# Mutating a nanobody against a peptidyl-prolyl isomerase

The target is a peptidyl-prolyl cis-trans isomerase from Protacanthopterygii, an enzyme that helps peptide bonds before proline rotate. Its site combines a largely hydrophobic pocket with neighbouring loops that carry basic side chains.

Target sequence: MADAEDEKLPSGWEKRMSRSSSRVYYFNHITNASQWERPVGSGDGSGEPDKVRCSHLLVKHSQSRRPSSWREENITRSKEEALDLIQKYIEQMQSGEEEFEALASQFSDCSSARNGGDLGLFGRGQMQKPFEDASFALKVGDMSGPVFTDSGVHVILRTG

Starting nanobody, numbered sequentially along the chain: EVQLVESGGGLVQTGDSLRLSCAASGSDFSRLDLAWFRQAPGKQRELVARVNRRGITDYADFAKVRFTISRDTAKQTVYLQMSSLRPEDTAVYYCAVLEGPRIYWGQGTQVTVSS

Folding the sequences together gives this model.
Amino acid sequence: MADAEDEKLPSGWEKRMSRSSSRVYYFNHITNASQWERPVGSGDGSGEPDKVRCSHLLVKHSQSRRPSSWREENITRSKEEALDLIQKYIEQMQSGEEEFEALASQFSDCSSARNGGDLGLFGRGQMQKPFEDASFALKVGDMSGPVFTDSGVHVILRTG
Amino acid sequence: EVQLVESGGGLVQTGDSLRLSCAASGSDFSRLDLAWFRQAPGKQRELVARVNRRGITDYADFAKVRFTISRDTAKQTVYLQMSSLRPEDTAVYYCAVLEGPRIYWGQGTQVTVSS
């Protein structure tokens, strides 16, 4: 809700308080991304594009639609463990320790790992809804937080 | 590339049953995860039911009692058996293949339920 601000936050964003540091931060409930800096809007653009280009890193778990990948024939990790792995990868990328393409190539349970996680261009209607909504809510160059689909837990990077 | 062709839609009355069929070709059917979605006018497309390659099914809450998804590998076809149809079931029904985050769609078949 945007009732206490002089200016509205961009779509999906809300202000929150960090328990550990007592600092204000910002959270997007569509992408699950968090940041300390107040998010800026998309400027005076006309609206969302017809297509976006994204990469992703997928960690599957025992409850995934198909708990198997090129990395592992029988995936037994829990959904919670998959989320923990995704959170770890996000932290490594945010710190600059690792690059998205490198982590996706090594650790993604999706066949797109062969191409650094790149899924190419897609429009609405071509991905599962939570993945689609997060992808279209990201700015070029931005990364999501953890995104859940029946495939597993994803982190998404918008590249175009 | 997988190709999906739906059939079996039409105009029916409240309380009727209807079976939708979706023939899949261009890929090994035994390796497909299949689903039915529907889209009513002015609404977002929504999952109705899905069946993975092992035959495990999952249903939207509105479909659990009245709809049954099944697959027949010999005929390379996925079915949606709909019973006790209501006007609110009026929609275009789409067959789909699910692969990772990606969805591949058929063309859709119209189901119209009159009172």
């Amino acid at each position: 809700m945007a009732d206490a601000e002089d200016e509205k936050l961009p779509s999906g964003w809300e202000k929150r308080m960090s328990r550990s540091s007592s600092r204000v931060y910002y959270f997007n409930h569509i992408t699950n991304a968090s940041q300390w800096e107040r998010p800026v809007g998309s400027g005076d653009g006309s609206g969302e594009p017809d297509k976006v280009r994204c990469s992703h890193l997928l960690v599957k778990h025992s409850q995934s639609r198909r708990p198997s990948s090129w990395r592992e024939e029988n995936i037994t990790r829990s959904k919670e463990e998959a989320l923990d792995l995704i959170q770890k990868y996000i932290e490594q990328m945010q710190s600059g320790e690792e690059e998205f393409e490198a982590l996706a190539s090594q650790f993604s349970d999706c066949s797109s790992a062969r191409n650094g996680g790149d899924l190419g261009l897609f429009g609405r209607g071509q991905m599962q809804k939570p993945f689609e909504d997060a992808s279209f809510a990201l700015k070029v160059g931005d990364m999501s937080g953890p995104v859940f689909t029946d495939s597993g837990v994803h982190v998404i990077l918008r590249t175009g | 590339e997988v190709q999906l062709v739906e059939s079996g839609g039409g105009l029916v009355q409240t309380g009727d049953s209807l079976r939708l069929s979706c023939a899949a070709s261009g890929s090994d059917f035994s390796r497909l995860d299949l689903a039915w979605f529907r889209q009513a006018p002015g609404k977002q497309r929504e999952l109705v039911a899905r069946v993975n390659r092992r035959g495990i099914t999952d249903y939207a809450d509105f479909a659990k009692v009245r709809f049954t998804i099944s697959r027949d590998t010999a005929k390379q076809t996925v079915y949606l058996q709909m019973s006790s149809l209501r006007p609110e079931d009026t929609a275009v029904y789409y067959c789909a293949v699910l692969e990772g985050p990606r969805i591949y769609w058929g063309q859709g078949t119209q189901v119209t339920v009159s009172s």

On the target, H56, L119, M127 and F131 line the pocket, while K60, R65 and R66 supply positive charge. All mutations are in the binder. Nothing here is measured: structures and effects on binding alike come from computation.

## R50I + G100D

Problem: In CDR2, R50 forms a salt bridge with target D150. In CDR3, the backbone of G100 hydrogen-bonds to target R65, Q128 and S151. What happens with R50I + G100D?

Solution: The mutant comes out ahead in the prediction and becomes the working design. I50 trades its salt bridge for contact with target R65. D100 pairs with target K60, R65 and R66, touches L58 and hydrogen-bonds to S151. An acid plausibly suits this basic patch, though either mutation could contribute.

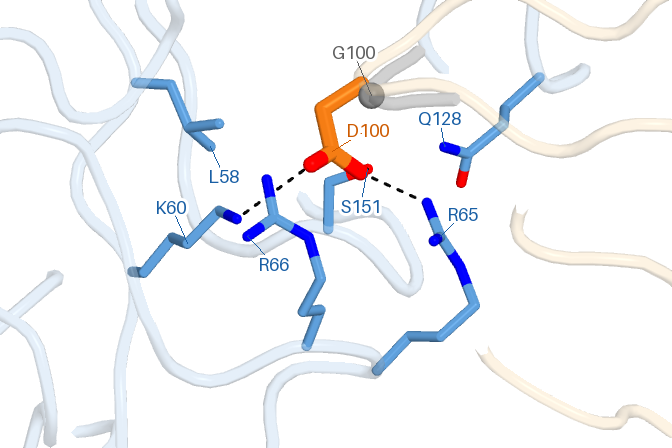
G100D beside target K60, R65, R66 and S151, with the old side chain gray, the new one orange and target residues blue. In every panel, a dashed line is a polar contact in that particular model; only those that persist from model to model count as bonds in the text.

## D100T + I103V

Problem: D100 faces the basic patch, while CDR3's I103 rests against target M127 and Q128 and bonds backbone to backbone with Q126. How does D100T + I103V fare?

Solution: It comes out behind in the prediction. T100 hydrogen-bonds to target R65 and S151 but cannot form salt bridges, and the shorter V103 loses M127. Either loss may matter.

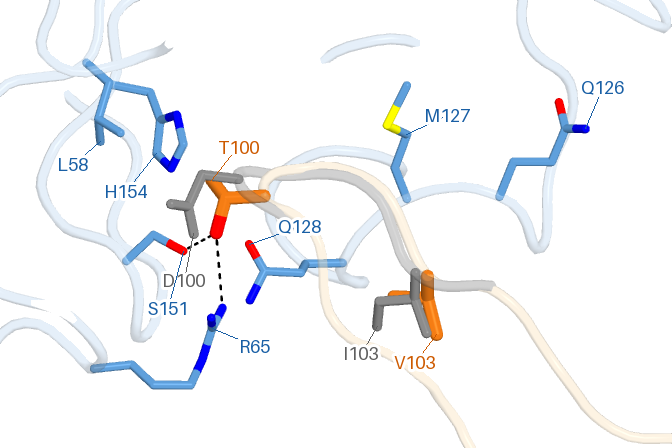
D100T + I103V with target R65, M127, Q128 and S151.

## D33N + D100A

Problem: CDR1's D33 pairs with target R65 and R66, as does D100, which also reaches K60. What follows from D33N + D100A?

Solution: The prediction puts this mutant far behind. It cannot be placed reliably, so its contacts are unknown. Removing both acids probably leaves the basic patch without enough countercharge.

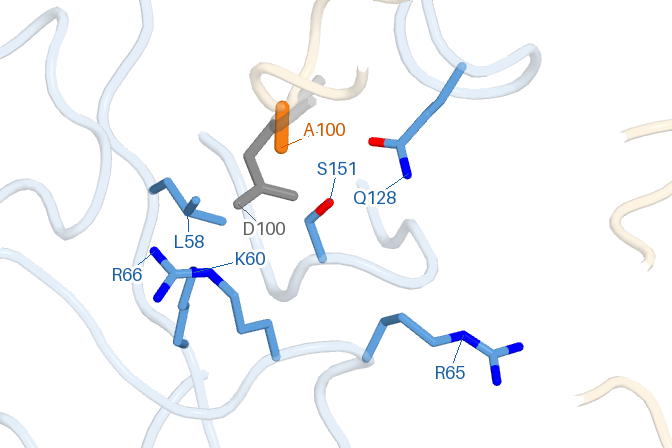
D100A with target K60, R65 and R66.

## P101S + I103N

Problem: CDR3's P101 sits among target H56, L119, M127 and F131, and I103 lies against M127 and Q128. What does P101S + I103N do?

Solution: The mutant lands far behind in the prediction, with no dependable binding arrangement. Polar side chains are presumably poor partners for this greasy surface, but the two effects cannot be separated.

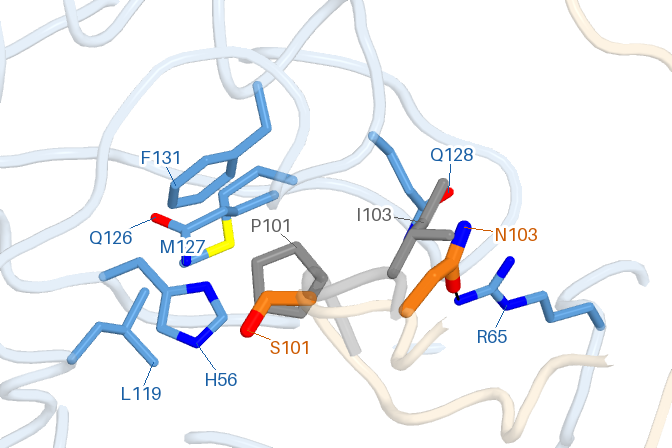
P101S + I103N with target H56, L119, M127 and F131.

## D100N + R102Q

Problem: D100 pairs with the basic patch. CDR3's R102 touches target M127 and hydrogen-bonds to the L119 backbone. How do the neutral amides of D100N + R102Q compare?

Solution: They come out far behind in the prediction, and the binder's position is uncertain. Asparagine keeps aspartate's shape without its charge, which may be costly, although shortening R102 could also hurt.

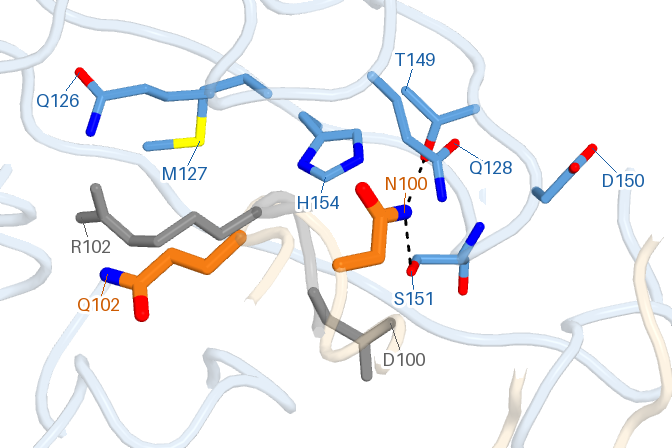
D100N + R102Q with target M127, Q128, D150 and S151.

## R53Y

Problem: CDR2's R53 lies against target R66, one positive charge near another. What is the effect of R53Y?

Solution: This mutant comes out far ahead in the prediction and is the new working design. Y53 keeps the R66 contact, while the binder's R31 backbone gains a hydrogen bond to target R66, and its N52 one to the R65 backbone. Tyrosine probably relieves repulsion and offers a ring that suits arginine's flat, charged tip.

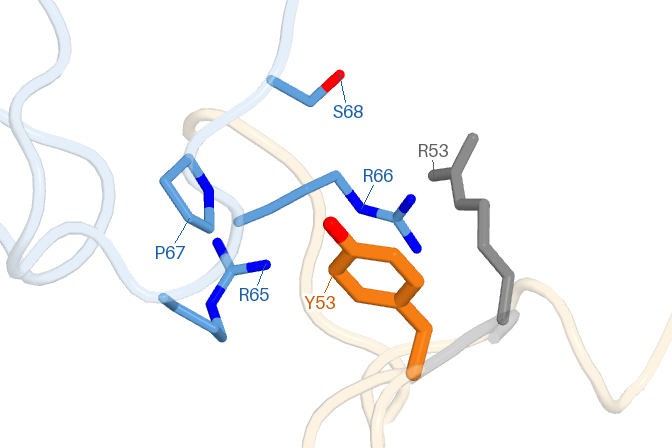
R53Y with target R65, R66, P67 and S68.

## E99S + P101H

Problem: In CDR3, E99 hydrogen-bonds through its backbone to target R65 and Q128, and P101 occupies the pocket. Where does E99S + P101H land?

Solution: Far behind, in the prediction. S99 keeps only the R65 bond. H101 still touches target L119 and M127 but loses H56, F131 and the backbone bond to Q128, and binder D100 loses its R65 salt bridge. Histidine may be too bulky and polar to seat properly, though E99S also removes an acid.

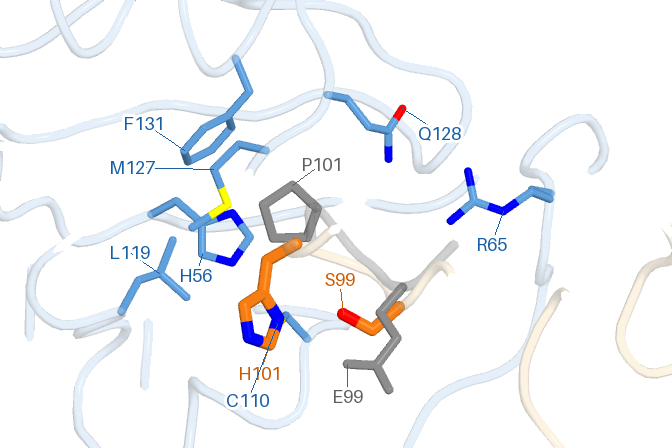
E99S + P101H with target H56, R65, M127 and F131.

## R102M

Problem: R102 both lies against target M127 and bonds to the L119 backbone. What changes with R102M?

Solution: The prediction places it behind the working design. M102 retains the M127 contact but cannot donate a side-chain hydrogen bond. Losing the link to L119 is the likely cost.

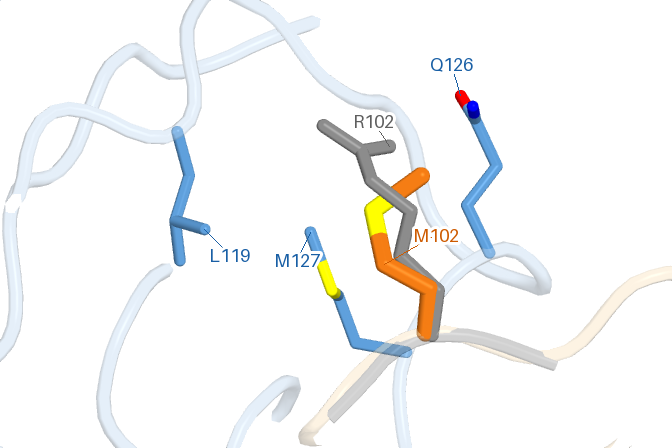
R102M with target L119, Q126 and M127.

## N52T + P101V

Problem: CDR2's N52 hydrogen-bonds to the backbone of target R65, and P101 sits in the pocket, its backbone bonded to Q128. How does N52T + P101V compare?

Solution: The pair comes out ahead in the prediction, so both mutations join the working design. T52 now rests against target R65, and V101 keeps proline's contacts. Binder D100 gains a backbone bond to S151 but loses its R65 salt bridge, while I50 and E99 also shed contacts. Compact valine seems to fit the pocket, but the contacts do not explain the gain.

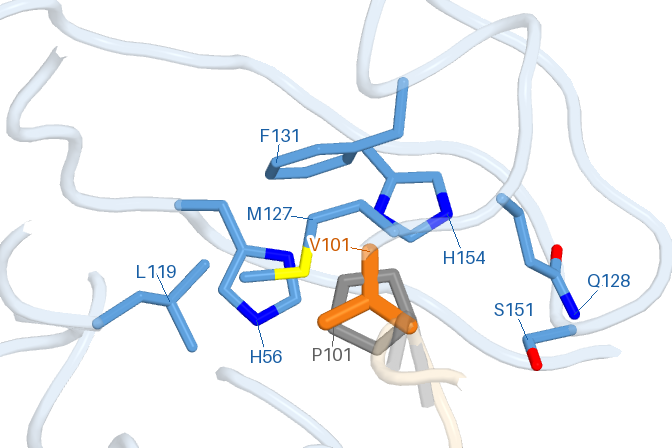
P101V with target H56, L119, M127 and F131.

## R31Y

Problem: CDR1's R31 hydrogen-bonds to target R66 through its backbone. What does R31Y bring?

Solution: The mutant falls far behind in the prediction. Y31 only grazes target R66, whose salt bridge passes from binder D33 to D100. The ring may displace CDR1, so a backbone contact can still depend on the side chain.

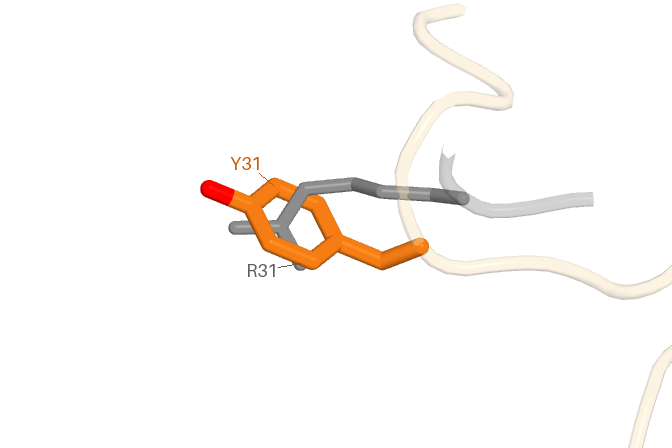
R31Y, with no target residue near enough to be drawn.

## V101L + I103L

Problem: V101 contacts target H56, L119, M127 and F131, and I103 touches M127 and Q128. What comes of V101L + I103L?

Solution: In the prediction, the leucines come out far behind. L103 preserves isoleucine's contacts, but L101 loses target H56, and binder D100 loses target L58. The longer side chain at 101 may seat the loop differently, although neither mutation is tested alone.

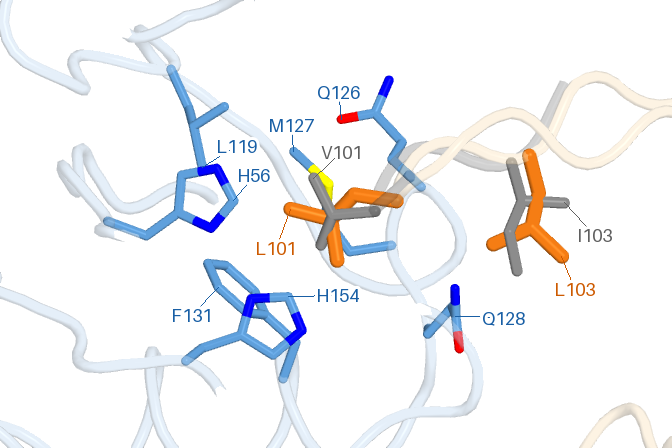
V101L + I103L with target H56, M127, Q128 and F131.

## D33N + D100A with Y53, T52 and V101 in place

Problem: D33 pairs with target R65 and R66, while D100 now pairs only with K60, also contacting L58 and S151. How does D33N + D100A fare in this setting?

Solution: Again it is far behind in the prediction. N33 still touches target R65, and A100's backbone bonds to Q128 and S151, but the salt bridges vanish. Binder R31 and L98 also lose their backbone bonds to the target arginines, suggesting that the acids help hold those side chains in place.

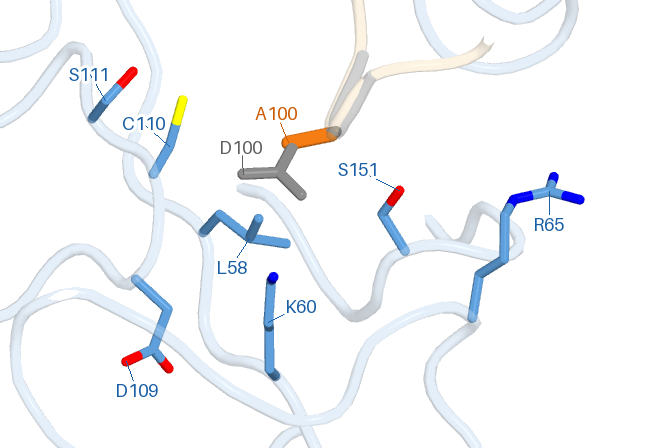
D100A with target L58, K60, R65 and S151.

## Y53E + I103L

Problem: Y53 lies against target R66, and I103 against M127 and Q128. What is the result of Y53E + I103L?

Solution: This mutant comes out behind in the prediction. Both positions keep their partners, so the contacts leave the drop unexplained. E53 forms no salt bridge with R66 despite its charge; the missing ring or leucine's different branching may be responsible.

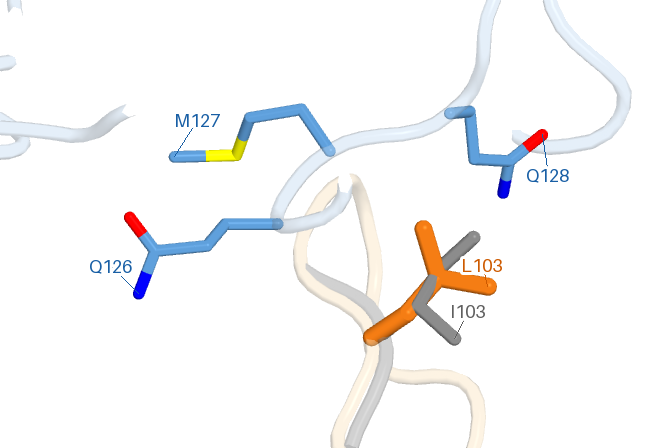
I103L with target Q126, M127 and Q128.

## D33L + Y53M

Problem: D33 pairs with target R65 and R66, and Y53 touches R66. How do the nonpolar side chains of D33L + Y53M perform?

Solution: The prediction leaves them far behind. L33 touches target R65 and M53 touches R66, but position 33's salt bridges disappear, as do backbone bonds from binder R31, L98 and E99. New contacts, including D100 pairing with R66, fail to compensate. These arginines appear to need more than nonpolar contact.

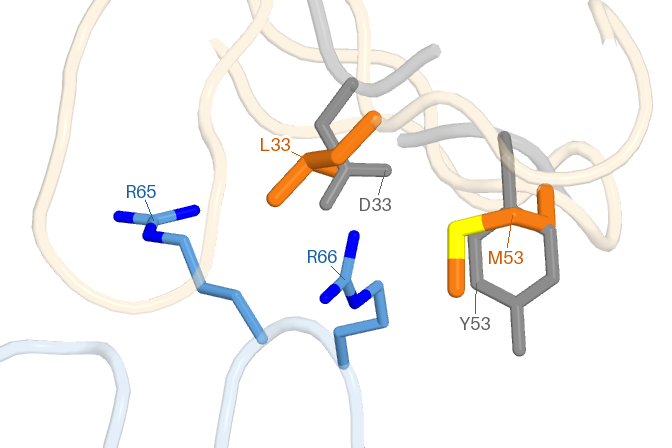
D33L + Y53M with target R65 and R66.

## D33G + V101L

Problem: D33 engages both target arginines, and V101 occupies the pocket. What happens with D33G + V101L?

Solution: The mutant finishes far behind in the prediction, without a trustworthy placement. Losing an acid while enlarging the pocket residue may disturb both parts of the interface.

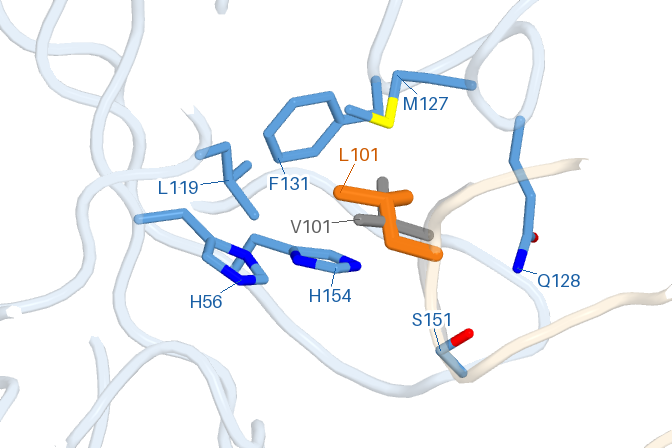
V101L with target H56, L119, M127 and F131.

## R31G + D100E

Problem: R31's backbone bonds to target R66, and D100 contacts L58, K60 and S151. Where does R31G + D100E stand?

Solution: It comes out behind in the prediction. G31 keeps the backbone bond, and E100 keeps aspartate's partners while adding target C110 and Q128. However, binder D33 loses its R66 salt bridge and L98 its R65 hydrogen bond. The longer acid or the more flexible glycine may shift the fit.

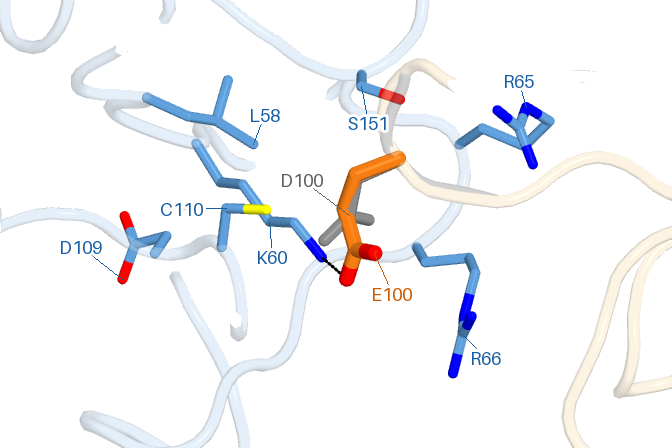
D100E with target L58, K60, C110 and S151.

## What this target wants

The best design carries R50I + N52T + R53Y + G100D + P101V and comes out far ahead of the start in the prediction, with a confidently modelled interface.

Final sequence: EVQLVESGGGLVQTGDSLRLSCAASGSDFSRLDLAWFRQAPGKQRELVAIVTYRGITDYADFAKVRFTISRDTAKQTVYLQMSSLRPEDTAVYYCAVLEDVRIYWGQGTQVTVSS

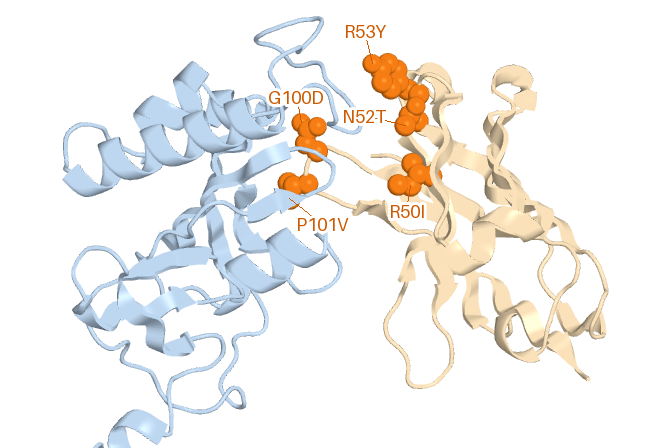
The whole final complex, with the target pale blue, the binder pale orange and side chains that differ from the start as orange spheres.

At the basic patch, the predictions favor aspartates at binder positions 33 and 100 and tyrosine at 53 against target R66. At the pocket, they favor a compact nonpolar residue at 101, valine or proline, and isoleucine at 103 beside target M127. Much of this evidence comes from paired mutations. Single mutants support Y53, arginine at 102 for its bond to the target L119 backbone, and arginine over tyrosine at 31. Backbone bonds from binder 98, 99, 101 and 103 to target R65, Q128 and Q126 further anchor CDR3.

The predictions argue against neutralizing the aspartates, placing a positive charge at 53, or putting a polar or larger residue at 101.